The target is a DUF2293 domain-containing protein.

Target sequence: MSEESLVVSPTADPRLVRLPDGRTASPPKGWALLPPGDPGMTRRVKAAGPSWTVIEQKGRKKFSKGVWAPAAHIEAAKAELEVERADPAYARRREQDAARRVKKQDAYVHDFADSVFRLLRFSRTFHARAIELAAAVTAHATPVGSGTVARTERIPVEQRAEAAVIAWMRHQTTAYDDMKVARVKGARREVRRELAEISRAVLELHRRDVPHGVASCPLCSALARLPA

Starting minibinder: MKEKIREQREEYRKKAEEQLDKFDETEEEFLRQLKEAKKAGDKEKYKEIKKRYDAFHNELANFEYMLVKKESEFEKLLQ

The two are predicted to dock like this:
Amino acid sequence: MSEESLVVSPTADPRLVRLPDGRTASPPKGWALLPPGDPGMTRRVKAAGPSWTVIEQKGRKKFSKGVWAPAAHIEAAKAELEVERADPAYARRREQDAARRVKKQDAYVHDFADSVFRLLRFSRTFHARAIELAAAVTAHATPVGSGTVARTERIPVEQRAEAAVIAWMRHQTTAYDDMKVARVKGARREVRRELAEISRAVLELHRRDVPHGVASCPLCSALARLPA
Amino acid sequence: MKEKIREQREEYRKKAEEQLDKFDETEEEFLRQLKEAKKAGDKEKYKEIKKRYDAFHNELANFEYMLVKKESEFEKLLQ
């Protein structure tokens, strides 16, 4: 029996491996294969004693094909994990972590909507429109998921708010998604730039309290089309 | 000092242009896929592609905002 942990390669026979010195060998008596895919099991089994980690190299990438280890160590690790994962404290910690992530996301969403509303600076006449727009922009710009939290820590929410408004308006108040744009380098970028200036002019009407009808304003029309 | 800053701005603009070209190519592919799904009447496929398209546009909006901010920084340094 080997008292040394090894990294080995698979062979055509699943019960045989290629050792680092090139020899083909069977695992020691009393060893079993722990399949890949459970890092908690793998860590515990490797810590319990010598093991043979089966690595298959395909090109520059390495793939784990499992770990040969004493069967007793695998059984002990399995029993330990079953007890640990059944512990109410473990379940409670997972629930607390999930609740904390939800609370953190909700606070971010609220801050983003407030930032949009403040940056719009709509007149009192258009206050309801600003609330609607801030909500719509926020829903579009803050997709569900952990990646959103990481990005918000890198870019302050206030710095993103105008870009989010302009992007929302491009897709909701213009024909951008249906436009035929020449396949010339930079043409689509220029279209986005031009539409942004049009959108900024529309926002300015609401800041300057310029009267207009719902049907004649692309922003008010788009907001009226939102689901209740 | 200012000549070095102008050189840095030009290098930044070149790299930004390359990235914008990649965004443009990605957007054209999304629009092609959305058009095909709509023509085929495949509502579930259209919905799935639309989710990825919306996420793509959030990423593009963030990138374009960073470009505007970076240009503002260069303008301040060159005054």

All structures and changes in binding described here are predicted by computation rather than measured.

The first mutant has asparagine in place of Glu17 and methionine in place of both Leu20 and Glu27, all on the binder's first helix. It is a poorer predicted binder than the starting design, which stays as the parent sequence. In the parent, Glu17 and Leu20 both meet target Arg189, while Glu27 hydrogen-bonds to target Tyr176 and forms a salt bridge with target Arg192. The mutant cannot be placed reliably on the target. Removing acids from beside these arginines is a plausible cause, but the replacements cannot be judged separately.

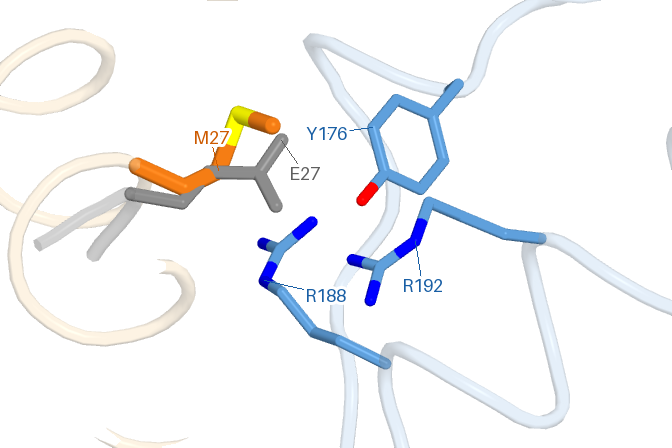
Methionine in place of Glu27 near target Tyr176, Arg188 and Arg192, with the old side chain gray, the new one orange and the target's residues blue. The close-ups each come from a single predicted structure, whose polar contacts are dashed; only those that persist from model to model count as bonds in the text.

With aspartate in place of Glu59, on the second helix, computed binding is essentially unchanged. Neither acid makes a lasting contact with the target, so shortening the side chain probably has little to disturb. The replacement is not kept.

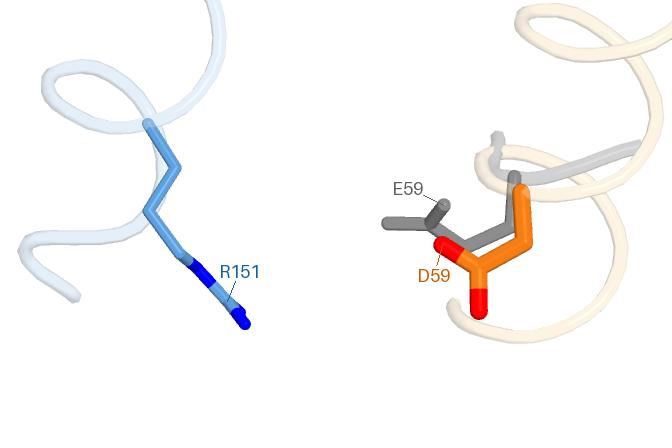
Aspartate in place of Glu59, shown with target Arg151.

Next come valine in place of Asn58, isoleucine in place of Tyr65 and lysine in place of Ser72, all on the second helix. This mutant is predicted to bind much more tightly and becomes the parent sequence. Asn58 hydrogen-bonds to the backbone of target His140 and touches Ala141; valine gives up that bond and rests against target Ala141 and Ala164. Tyr65 lies against target Gln159, whereas isoleucine also reaches target Glu162 and Ala163. Branched nonpolar side chains seem a good match for the small, exposed methyl groups of these alanines. Position 72 has no stable contact before or after, though no single replacement can be given the credit.

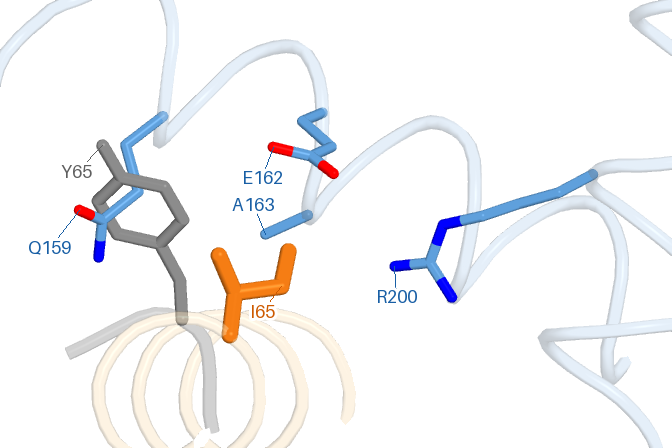
Isoleucine in place of Tyr65, with target Gln159, Glu162, Ala163 and Arg200.

With aspartate in place of Glu17, tryptophan in place of Leu20 and arginine in place of Glu27, the modelled interface deteriorates sharply. In the parent sequence, Glu17 pairs with target Lys185 and Arg189, and Glu27 with target Arg188 and Arg192. No dependable binding geometry emerges for the mutant. Arginine would bring positive charge into an already positive patch, and the shorter aspartate and bulky tryptophan may add to the trouble.

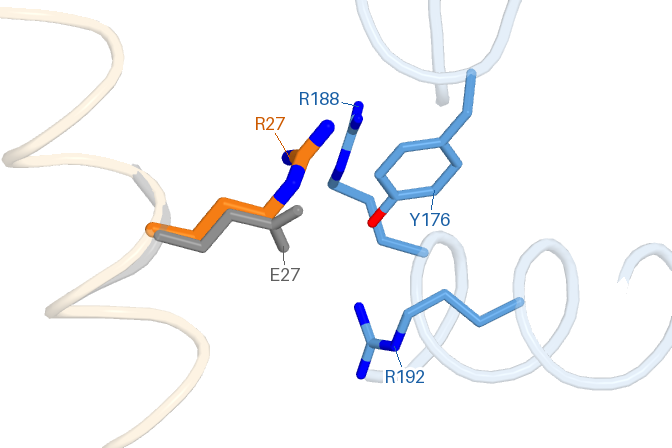
Arginine in place of Glu27, overlaid on the parent's pose beside target Tyr176, Arg188 and Arg192.

Valine in place of Ala55, on the second helix, leaves the modelled interaction about as strong as before. Alanine has no consistent partner, while valine reaches target Pro143. That extra nonpolar contact apparently adds little, and the parent sequence keeps its alanine.

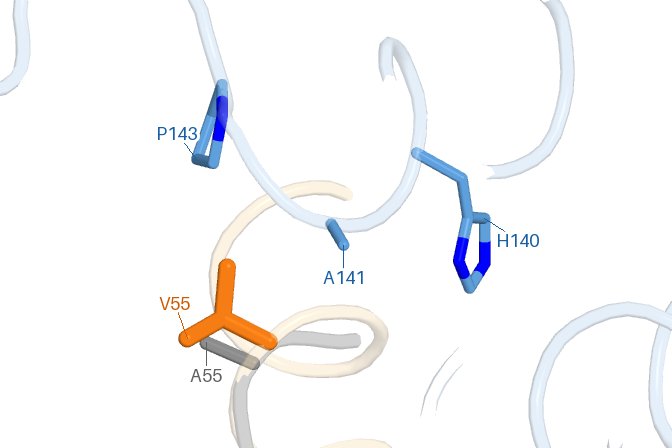
Valine in place of Ala55, with target His140, Ala141 and Pro143.

A mutant with tryptophan in place of both Glu17 and Glu27, plus asparagine in place of Ile65, is a far poorer predicted binder. It removes acids that pair with the target's basic patch and puts a polar amide where isoleucine covers target Ala163. Any of these could hurt, but the mutant's position on the target is too uncertain to show what the new side chains do.

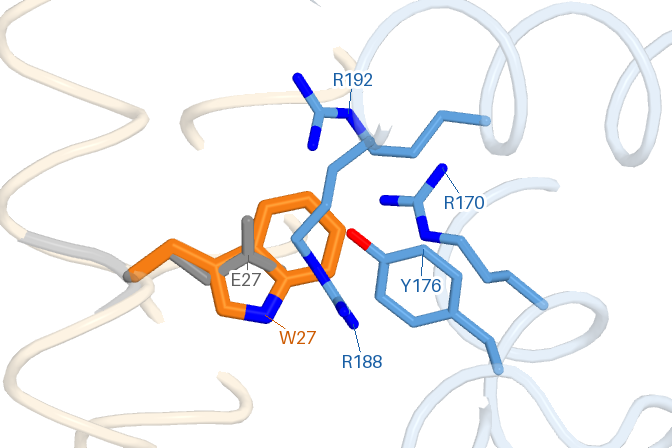
Tryptophan in place of Glu27, overlaid on the parent's pose with target Arg170, Tyr176, Arg188 and Arg192.

With serine in place of Glu17 as the only replacement, computed binding goes down steeply. Glutamate forms salt bridges with target Lys185 and Arg189, which the short, neutral serine only grazes. Elsewhere, binder Glu27 loses its bridge to target Arg188 and binder Asp24 gains one to target Arg192. This isolates position 17 as important, probably for its charge and reach.

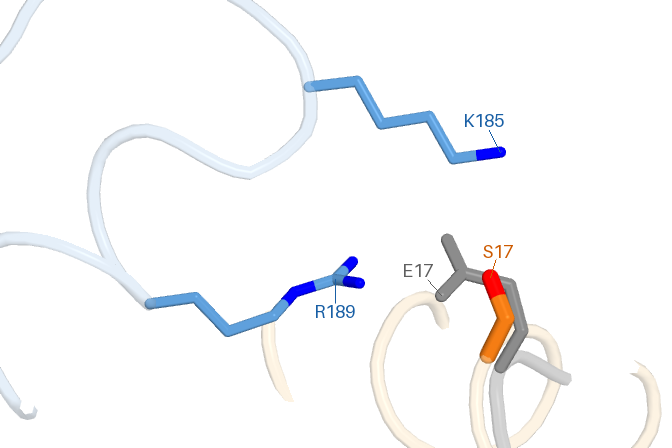
Serine in place of Glu17, with target Lys185 and Arg189.

Alanine in place of Asn62, on the second helix, gives a better predicted binder and joins the parent sequence. Asn62 sits against target Ile155 and Ala163 and has a backbone hydrogen bond with target Gln159; alanine merely brushes Ile155 and Ala163. Binder Glu27 gains packing against target Arg188, while binder Val58 loses target Ala141. These contacts do not readily explain the gain. Alanine favors a helix more than asparagine does, and it may also avoid the cost of partly burying an amide.

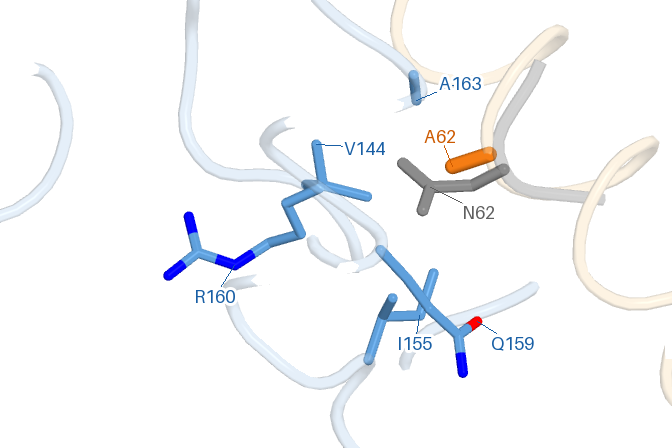
Alanine in place of Asn62, with target Ile155, Gln159 and Ala163 among the surrounding residues.

The next mutant carries tryptophan in place of Glu27, valine in place of Ala61 and arginine in place of Ile65, and is predicted to bind far more weakly. Its bound arrangement is unresolved. In the parent sequence, Ala61 and Ile65 both lie against target Ala163, where extra bulk or charge may fit badly. Losing Glu27's salt bridges and hydrogen bond could equally be responsible.

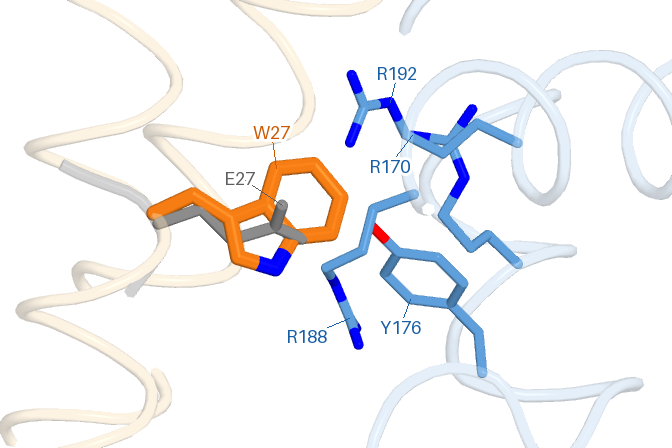
Tryptophan in place of Glu27, superimposed on the parent's pose near target Arg170, Tyr176, Arg188 and Arg192.

With valine in place of Glu17, the modelled interaction gets weaker. Valine makes only a glancing contact with target Arg189, and the salt bridges to that residue and target Lys185 disappear. New contacts from binder Asp24 to target Arg192 and binder Leu31 to target Arg188 evidently do not compensate.

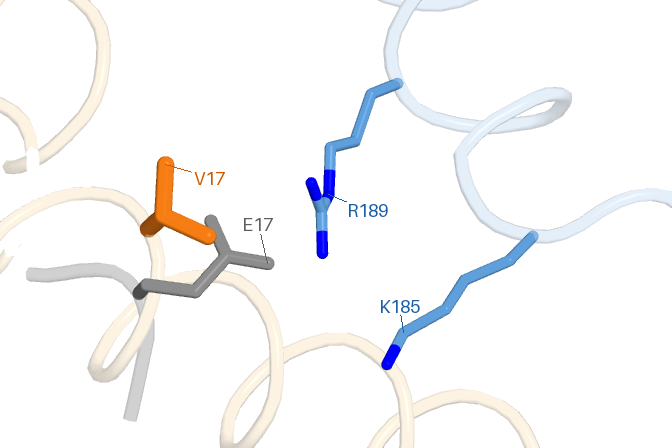
Valine in place of Glu17, beside target Lys185 and Arg189.

Alanine in place of Leu20, tyrosine in place of Leu60 and alanine in place of Ile65 together make a much poorer predicted binder. Ala20 still touches target Arg189, and Tyr60 keeps leucine's packing against target Arg192 while adding a hydrogen bond to it. Ala65, however, hardly reaches the target, where isoleucine covers Glu162 and Ala163. The binder also shifts, and its Glu27 loses the bridge to target Arg188. Lost packing at 65 is a reasonable suspect, although the larger ring at 60 or the smaller side chain at 20 could contribute.

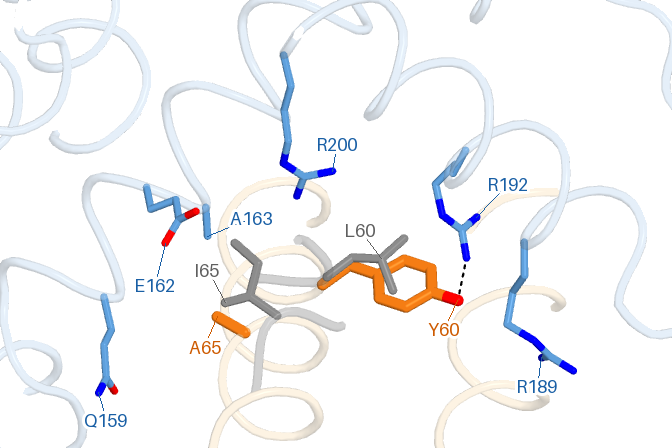
Alanine in place of Ile65 and tyrosine in place of Leu60, with target Gln159, Glu162, Ala163, Arg189 and Arg192.

With arginine in place of Glu17, phenylalanine in place of Ile65 and arginine in place of Lys69, computed binding goes down a long way. The prediction offers no trustworthy placement for this mutant. Arginine at 17 would face the like charges of target Lys185 and Arg189, and a rigid ring may not fit where isoleucine does. Lys69 rests on target Gln159 in the parent sequence; its replacement preserves the charge, but its own effect is unknown.

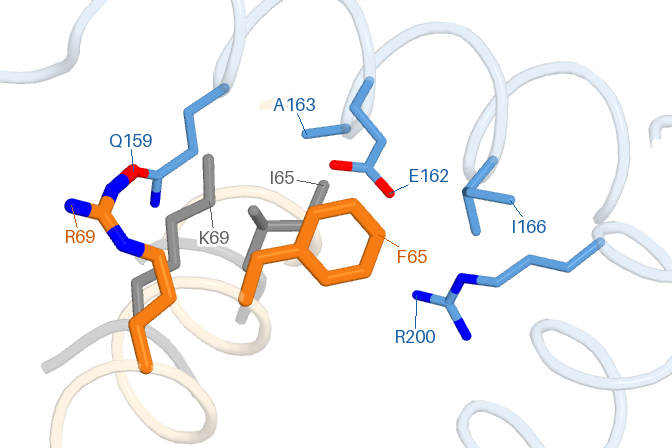
Phenylalanine in place of Ile65 and arginine in place of Lys69, with target Gln159, Glu162, Ala163, Ile166 and Arg200.

Aspartate in place of Glu64, on the second helix, leaves predicted binding about level. Glutamate bridges target Arg170 and Arg192, while the shorter acid pairs only with Arg192. This suggests that the link to Arg170 is dispensable here. The parent sequence retains glutamate.

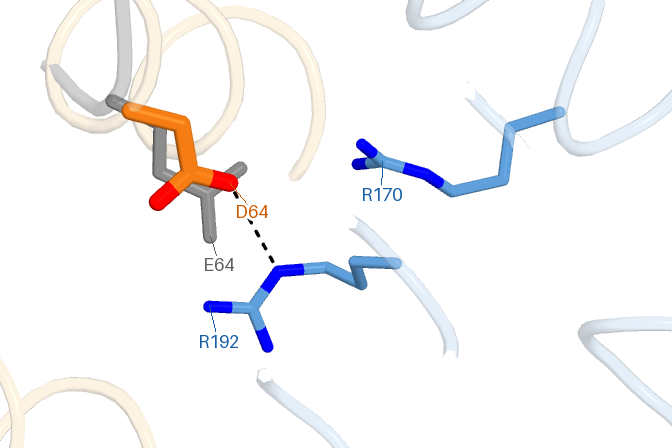
Aspartate in place of Glu64, with target Arg170 and Arg192.

With glutamate in place of Leu20, lysine in place of Tyr53 and glutamine in place of His57, the modelled interface deteriorates. Tyr53 lies against target His171 and Asp177 and hydrogen-bonds to the latter; lysine offers just a salt bridge to Asp177. Gln57 keeps histidine's hydrogen bond to target Arg170 and adds one to target His171, but loses the packing against target Tyr176. Glu20 still contacts target Arg189, yet binder Glu17 loses its bridge to that arginine. Reduced ring packing and competition between neighboring acids are both possible explanations.

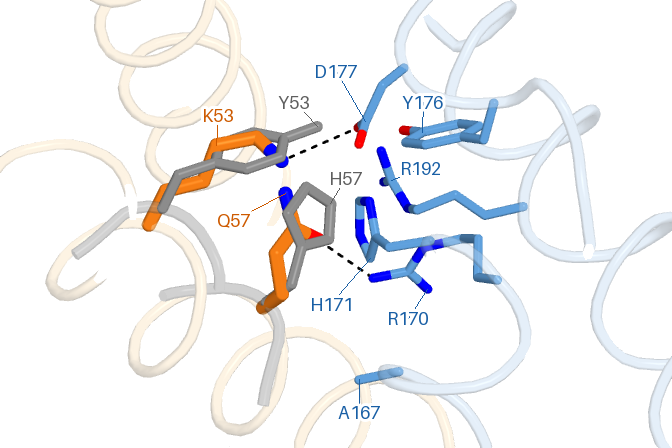
Glutamine in place of His57 and lysine in place of Tyr53, with target Arg170, His171, Tyr176 and Asp177.

A mutant with isoleucine in place of Glu17 is predicted to bind more weakly. Isoleucine only skims target Arg189 and cannot replace the salt bridges to it and to target Lys185. As with serine and valine, the missing negative charge is the likely reason.

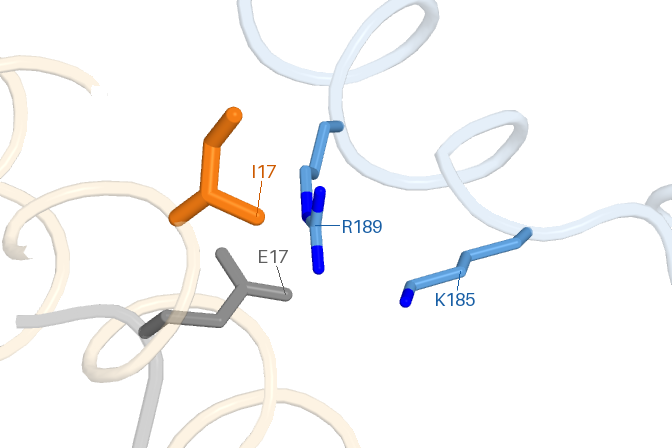
Isoleucine in place of Glu17, near target Lys185 and Arg189.

The best design overall has valine in place of Asn58, alanine in place of Asn62, isoleucine in place of Tyr65 and lysine in place of Ser72. It is a far better predicted binder than the starting design, and its interface is modelled with confidence.

Final sequence: MKEKIREQREEYRKKAEEQLDKFDETEEEFLRQLKEAKKAGDKEKYKEIKKRYDAFHVELAAFEIMLVKKEKEFEKLLQ

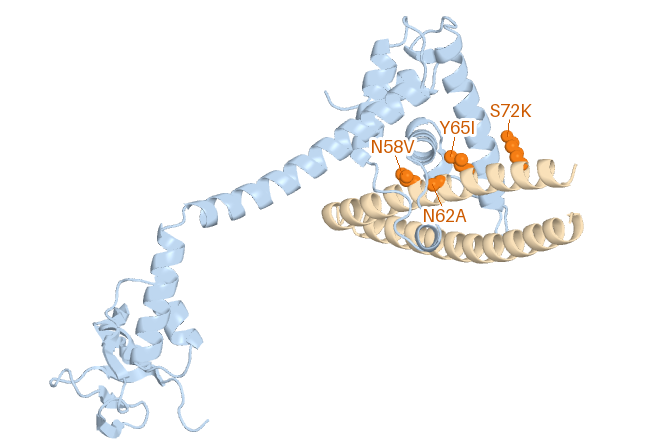
The whole final complex, with the target pale blue, the binder pale orange and the side chains that differ from the start as orange spheres.

Against this target, the predictions favor an acidic first helix, with binder Glu17, Asp21, Asp24 and Glu27 facing target Lys185, Arg188, Arg189 and Arg192. The evidence is clearest for Glu17, where every neutral replacement tested alone lowers computed binding. Glu27 looks important too, but is only ever changed alongside other residues, and the case for the aspartates rests on their contacts.

On the second helix, the predictions favor compact nonpolar side chains against the target helix around Ala163 and Ala164: Val58, Ala61, Ile65 and Ala62, the last being the only gain traced to a single replacement. They also support keeping the rings of binder Tyr53 and His57 by target His171, and accept either acid at 64 opposite target Arg192. They argue against neutral or positive residues at 17 and, on the less direct evidence of combined replacements, against removing the acid at 27 or making 65 tiny, polar, charged or aromatic.